Scientist: This site mixes greasy side chains with strand backbone that needs hydrogen-bond partners, and a minibinder has to satisfy both. The target is a methyltransferase domain-containing protein from Bacillaceae.

Target sequence: MQYTHFIIEDIPFEDNHFDIIIASHMLYHVSNRKKALSEVERVLKPGGTFYCSAIGQNHLKEFGELLKRFDPNLDFPSAREHALNFGVENGAEQLQSYFNDIVYKNFPGGLNITDEKAIVDYLLSSNAGLNKILVNETLTEFLRFLTSEKEANNGVIHITKSTGLFESRSFGL

Starting binder: MEEESKEELKEKAKELEEKMEKIEDEPPDSFEGQIEEYIILLIQLLEVLDRLYGIGPDIYLFKNKPSFKEVIKEVKKQ

This is the structural model for those sequences.
Amino acid sequence: MQYTHFIIEDIPFEDNHFDIIIASHMLYHVSNRKKALSEVERVLKPGGTFYCSAIGQNHLKEFGELLKRFDPNLDFPSAREHALNFGVENGAEQLQSYFNDIVYKNFPGGLNITDEKAIVDYLLSSNAGLNKILVNETLTEFLRFLTSEKEANNGVIHITKSTGLFESRSFGL
Amino acid sequence: MEEESKEELKEKAKELEEKMEKIEDEPPDSFEGQIEEYIILLIQLLEVLDRLYGIGPDIYLFKNKPSFKEVIKEVKKQ
Repeated sequence: MQYTHFIIEDIPFEDNHFDIIIASHMLYHVSNRKKALSEVERVLKPGGTFYCSAIGQNHLKEFGELLKRFDPNLDFPSAREHALNFGVENGAEQLQSYFNDIVYKNFPGGLNITDEKAIVDYLLSSNAGLNKILVNETLTEFLRFLTSEKEANNGVIHITKSTGLFESRSFGL
Repeated sequence: MEEESKEELKEKAKELEEKMEKIEDEPPDSFEGQIEEYIILLIQLLEVLDRLYGIGPDIYLFKNKPSFKEVIKEVKKQ
């Protein structure tokens, strides 16, 4: 299949054209999701399958919680806002207006982090604002805070992962 | 991100790619069962690659019911 540039809200192909459509990290970012789903439905053949990834509202929630406990003025964008748009908790409801036989498959996981430096590395790599705040003495203090949190929890900092896949079938009423 | 160092993410990506290659080399008993397992691994790999390199969201379209190897080929073109 040839790759083409388009937006999911306007797929430049005729009705009933594709057998399988896979959307990775797409649906919680789109501005007009109903339009996007109607376009996927339109171009998907009867009996075709739509796969899309989803995140849950609690995905990686501990990162923000740790930052807030360290400094109430710090903020970390949570997966909750994206998941409220489209995610594990509300995705089937949105998909069932366009598809049949909606199945959610959860990805197993969760993180038990024993090296608190990995938490710092993730936060700094994923949030440019924190690179300017967690420096020098503040970085040292944050690491000490994380070590204390880890020790209070038997040498582990637990991070929730909530991700998975919706499998949706076109036509098959 | 997993344990969140770049080296740890590179190791995770390699592990996911090896699992995907194993599925490619050992065809499934049923296409639907194996494509679901492969797509799960692909989504996890794409998540790791996005954290490493910023590749962003993507969509894949297949005109006819492709073979498992054709799905893999199309995914790798992105």

Colleague: All structures and binding effects here are computed, not measured. The binder's strand pairs with the target's around Ile20 and Ile22, while its second helix lies across the sheet.

Scientist: The first step combines E3F, P57V and L61M. In the binder's loops, Glu3 grazes target Ala118, and Pro57 meets target His25, Met26 and His29. Strand residue Leu61 rests on target Phe6, Phe13, Phe18 and Ile21. Do these mutations strengthen binding?

Colleague: Yes, predicted binding is far stronger, making this the incumbent. Phe3 nestles among target Phe63, Leu111, Ile113, Ala118 and Tyr122. Met61 keeps leucine's partners, adds target Ile11 and bonds to Gln2's backbone, while Val57 only brushes target His5. Extra hydrophobic burial probably helps, though no mutation can take individual credit.

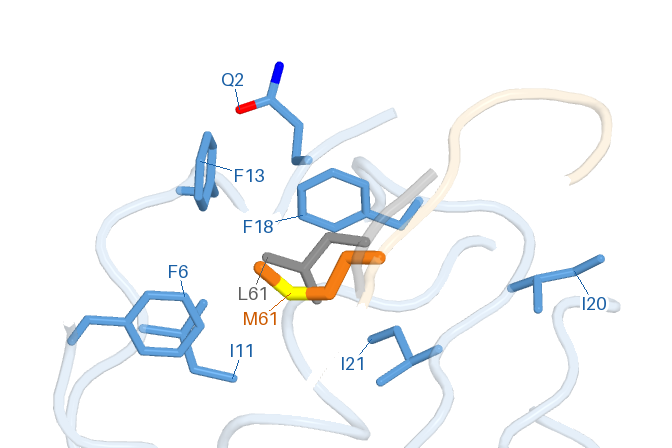
L61M near target Gln2, Phe6, Ile11, Phe13, Phe18 and Ile21, with the old side chain gray, the new one orange and the target blue. The close-ups each come from a single predicted structure, whose polar contacts are dashed; the text goes by what most predictions agree on, which may be fewer bonds.

Scientist: I'm tempted to skip M61V, F62N and V71I. Met61 fills that aromatic cluster, neighboring Phe62 covers target Met1, Ile20 and Ile22, and Val71, in the third helix, skims Met1. Would I miss a better binder?

Colleague: No, predicted binding falls sharply. Val61 reaches only target Phe18, Asn62 retains just a backbone bond to Ile20, and Ile71 makes no lasting contact. The smaller strand residues probably leave hydrophobic surface uncovered.

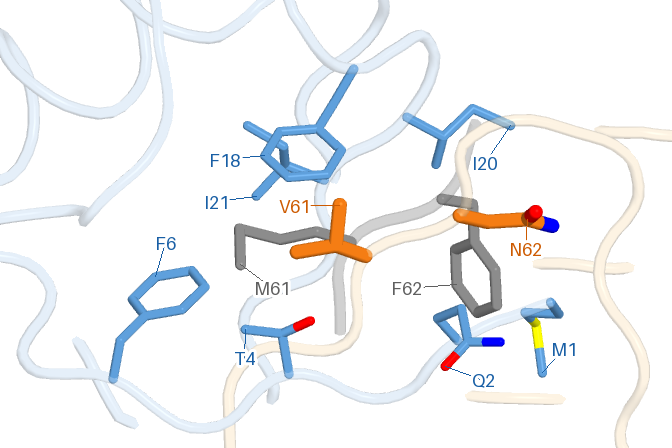
M61V and F62N near target Met1, Phe6, Phe18, Ile20 and Ile21.

Scientist: Glu70, in the binder's third helix, leans on target Met1. With E70Q, would binding suffer?

Colleague: No, it should hold steady in the model. Gln70 only grazes Met1, so neither that contact nor the charge seems important. The incumbent stays.

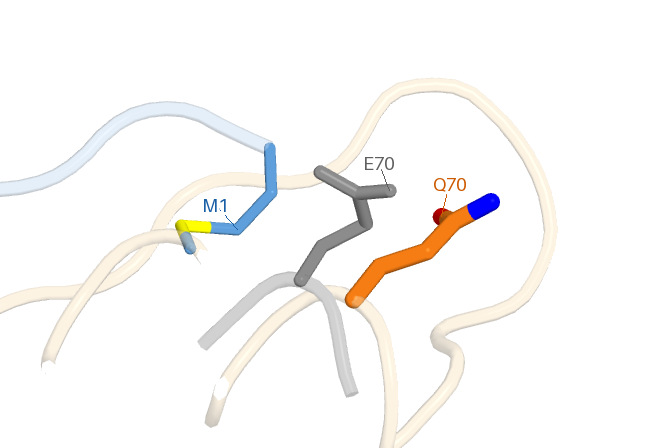
E70Q beside target Met1.

Scientist: Binder Glu2 lies against target Tyr122. How would E2D change the interaction?

Colleague: The prediction barely changes, so we keep glutamate. The shorter Asp2 trades Tyr122 for a salt bridge with target Lys161, perhaps an even exchange.

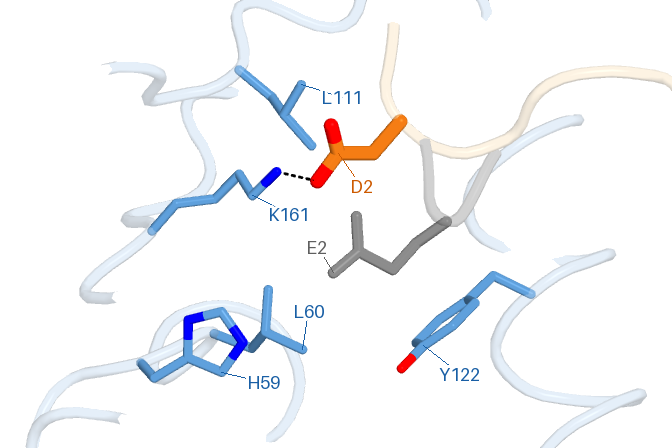
E2D with target Tyr122 and Lys161.

Scientist: Gln44, in the binder's second helix, has no stable target contact. Does Q44E bind more strongly than the incumbent?

Colleague: Yes, stronger binding is predicted, and it becomes the incumbent. Glu44 has no stable target contact either, so the contacts don't explain the gain.

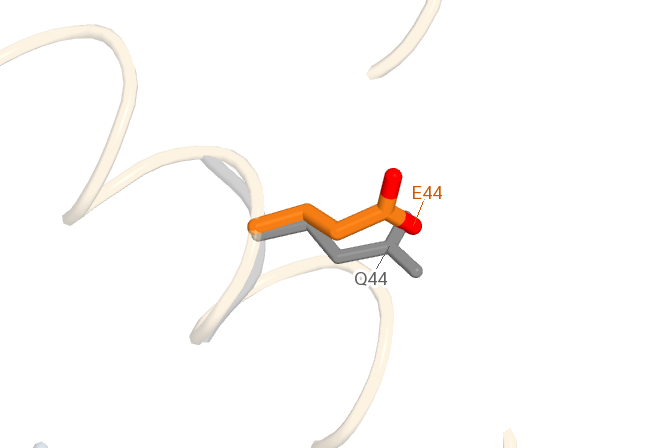
Q44E, with no target residue close enough to draw.

Scientist: Binder Phe62 now covers target Ile20 and Ile22, with backbone bonds to Asp19 and Ile20. If I pass over F62I, do I lose a better binder?

Colleague: No, modelled binding declines. Ile62 keeps the backbone bonds and touches target Met1 and Ile20, but loses Ile22, while binder Pro66 leaves Ile20. The ring apparently spans this surface better than a shorter, branched chain.

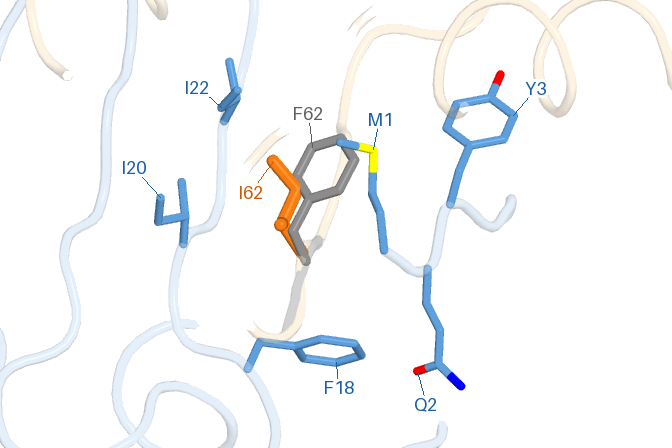
F62I near target Met1, Ile20 and Ile22.

Scientist: In the incumbent, Glu70 just brushes target Tyr3. Would E70D hurt binding?

Colleague: No, predicted binding holds level, and we keep Glu70. Asp70 rests on target Met1, which again suggests a tolerant position.

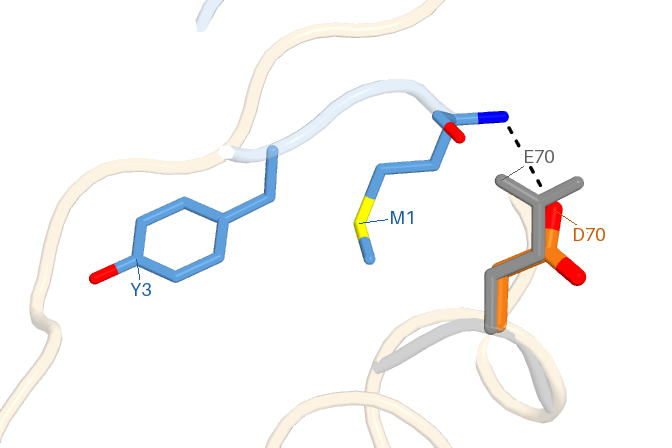
E70D beside target Met1 and Tyr3.

Scientist: Binder loop residue Asp58 touches target Met26 and bonds to Ser24's backbone. Met61 occupies its cluster, and Lys77, in the third helix, has no regular partner. How would D58L, M61W and K77Y change the interaction?

Colleague: They're predicted to weaken it greatly. No reliable bound arrangement emerges, so new contacts can't be read. Tryptophan may be too bulky for the cluster, but the other mutations could be responsible.

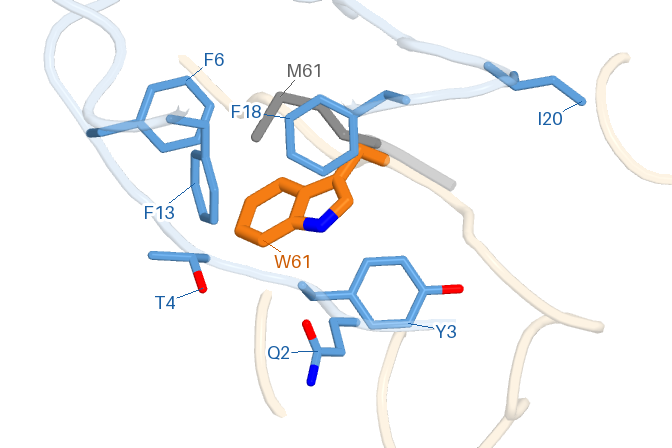
M61W near target Phe6, Phe13, Phe18 and Ile20.

Scientist: Glu47, on the binder's second helix, touches and hydrogen-bonds to target His25. Does E47Q improve on the incumbent?

Colleague: No, computed binding roughly matches it, so Glu47 stays. Gln47 preserves both interactions, suggesting that a neutral hydrogen-bonding group suffices.

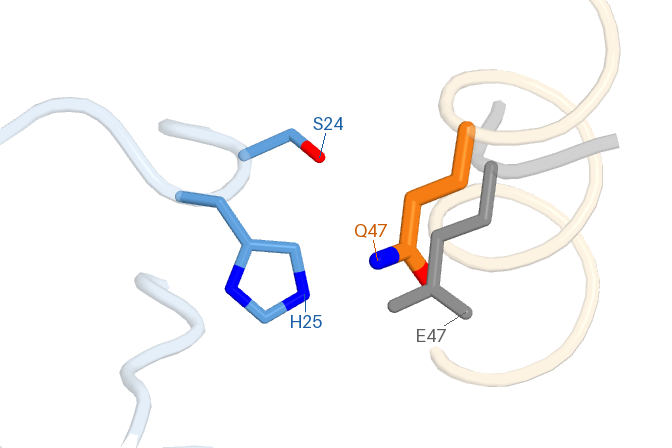
E47Q beside target Ser24 and His25.

Scientist: I might drop I39M, Y60H and N64H. Binder helix residue Ile39 sits on target Ile22 and Tyr51, strand residue Tyr60 pairs with Ile22's backbone, and loop residue Asn64 has a backbone bond to Asp19. Would I miss anything better?

Colleague: No, expected binding is much weaker. Met39 and His60 keep those contacts, but His64 loses its bond and only skims target Asp19 and Lys45. Binder Phe62 also leaves Ile22, and Pro66 leaves Ile20. The strand's end may be less well seated, though the cause isn't isolated.

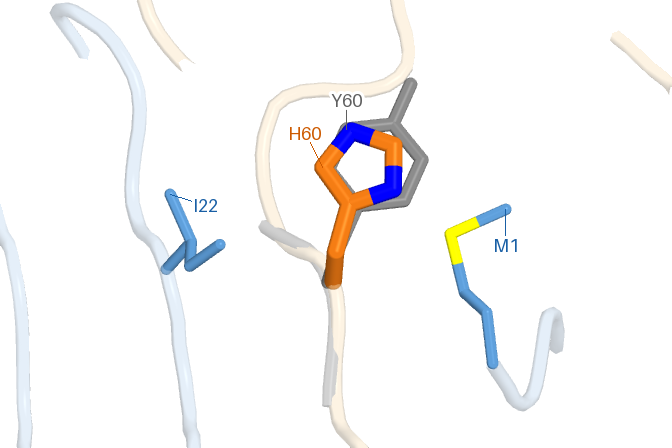
Y60H near target Met1 and Ile22.

Scientist: Binder Tyr60's steady contribution is that backbone bond to target Ile22. Would binding suffer with Y60A alone?

Colleague: No, it's predicted to stay about the same, leaving the incumbent in place. Ala60 keeps the bond and touches target Tyr3, so the ring looks dispensable.

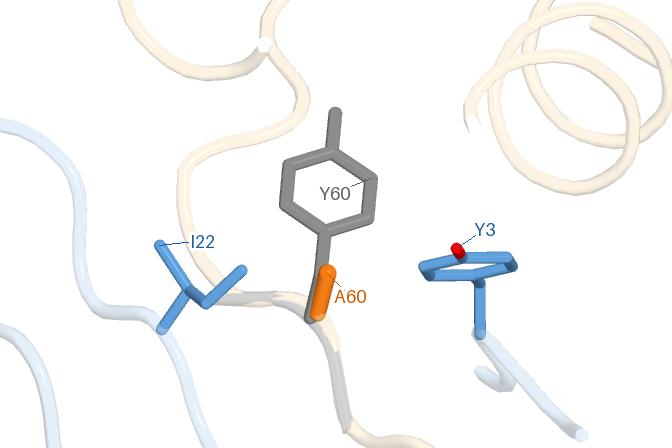
Y60A with target Tyr3 and Ile22.

Scientist: Glu36, in the binder's second helix, forms a salt bridge with target Lys105 but sits near the like-charged Glu167. What would E36Y do?

Colleague: Little, according to the model, so it isn't adopted. Tyr36 lies against target Tyr51, Lys105, Leu165 and Glu167. New packing and relieved repulsion may offset the lost salt bridge.

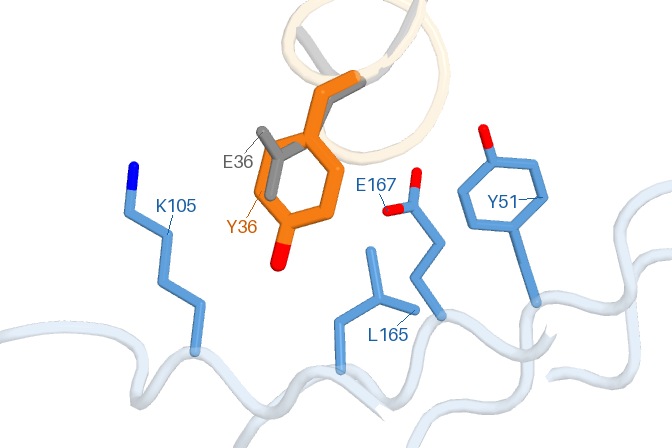
E36Y among target Tyr51, Lys105, Leu165 and Glu167.

Scientist: On that helix, Ile35 contacts target Ile20, Glu36 has its salt bridge, and Leu46 grazes target Ser24. Do I35V, E36I and L46K together strengthen binding?

Colleague: No, predicted binding weakens drastically, with no dependable placement of the binder. Lysine at a hydrophobic helix position might disturb the fold, but this step can't separate the mutations.

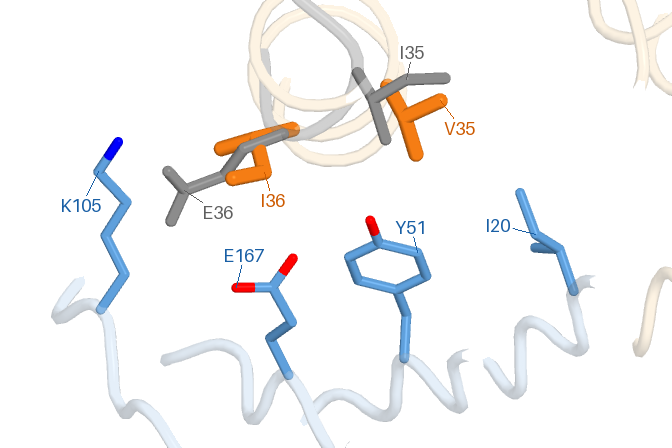
E36I and I35V near target Ile20, Tyr51, Lys105 and Glu167.

Scientist: Suppose I leave out E2K, L42K and F62A. Binder Glu2 touches target Tyr122, helix residue Leu42 brushes target Ile22, and Phe62 covers Ile20 and Ile22. Would I overlook an improvement?

Colleague: No, computed binding is far poorer, and the model can't settle on a complex. Losing the ring fits the earlier results at position 62, though either lysine could contribute.

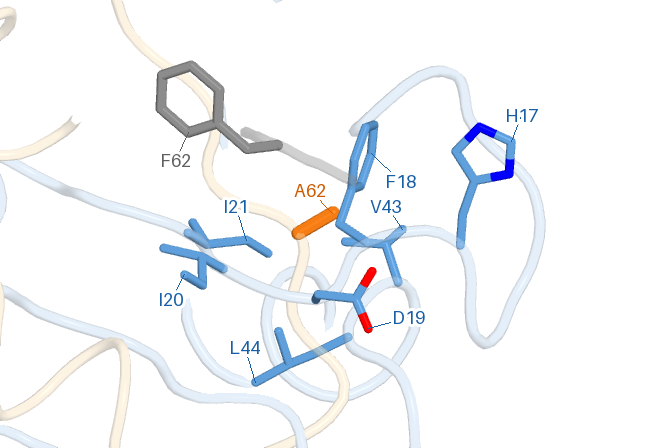
F62A, laid onto the earlier design's pose, near target Phe18, Asp19, Ile20 and Ile21.

Scientist: Consider E36I, I39V, Y60L and S67N. Binder Glu36 pairs with target Lys105, Ile39 rests on Ile22 and Tyr51, Tyr60 bonds to Ile22's backbone, and loop residue Ser67 has no persistent partner. Would binding suffer?

Colleague: No, it's predicted to improve, giving a new incumbent. Ile36 lies against target Lys105 and Glu167, Val39 adds Leu165, and Leu60 keeps the backbone bond while meeting Tyr3. Asn67 has no lasting contact. Snugger packing and less repulsion are plausible reasons, with the credit undivided. E36I evidently needn't cause the collapse seen when it accompanied I35V and L46K.

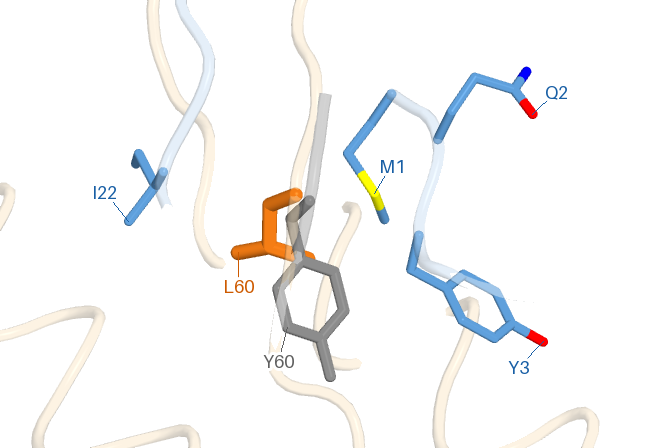
Y60L near target Met1, Gln2, Tyr3 and Ile22.

Scientist: Which design comes out best overall?

Colleague: That one, predicted to bind far better than the start, with a confidently modelled interface. It carries E3F, E36I, I39V, Q44E, P57V, Y60L, L61M and S67N.

Final binder: MEFESKEELKEKAKELEEKMEKIEDEPPDSFEGQIIEYVILLIELLEVLDRLYGIGVDILMFKNKPNFKEVIKEVKKQ

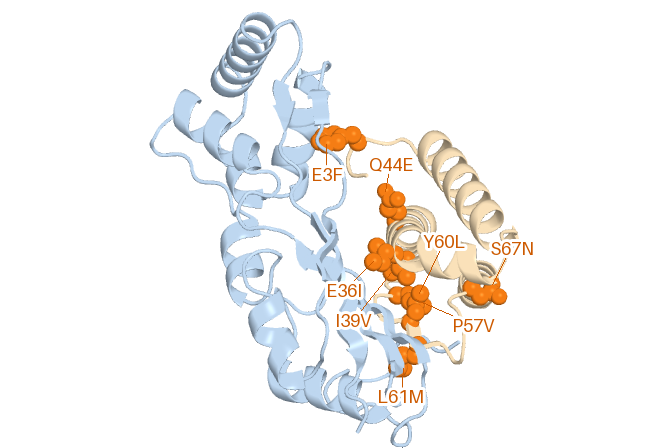
The whole final complex, with the target pale blue, the binder pale orange and side chains that differ from the start as orange spheres.

Scientist: So what does this target want?

Colleague: The predictions favor a binder strand that pairs with the target's backbone at Asp19, Ile20, Ile22 and Ser24. Binder position 61 suits a long, flexible hydrophobe among the target's phenylalanines, and 62 a phenylalanine over Ile20 and Ile22. The best design also sets Phe3 into the patch around target Tyr122 and lays aliphatic residues at 36, 39, 40 and 43 across the sheet. Position 47 can hydrogen-bond to target His25 with either acid or amide, and glutamate is favored at 44 for unclear reasons. Positions 60 and 70 tolerate several side chains.

The predictions argue against shrinking Phe62. With less certainty, because the mutations came in groups, they also disfavor valine or tryptophan at 61, lysine at 42 or 46, and the combination of Met39 with histidines at 60 and 64.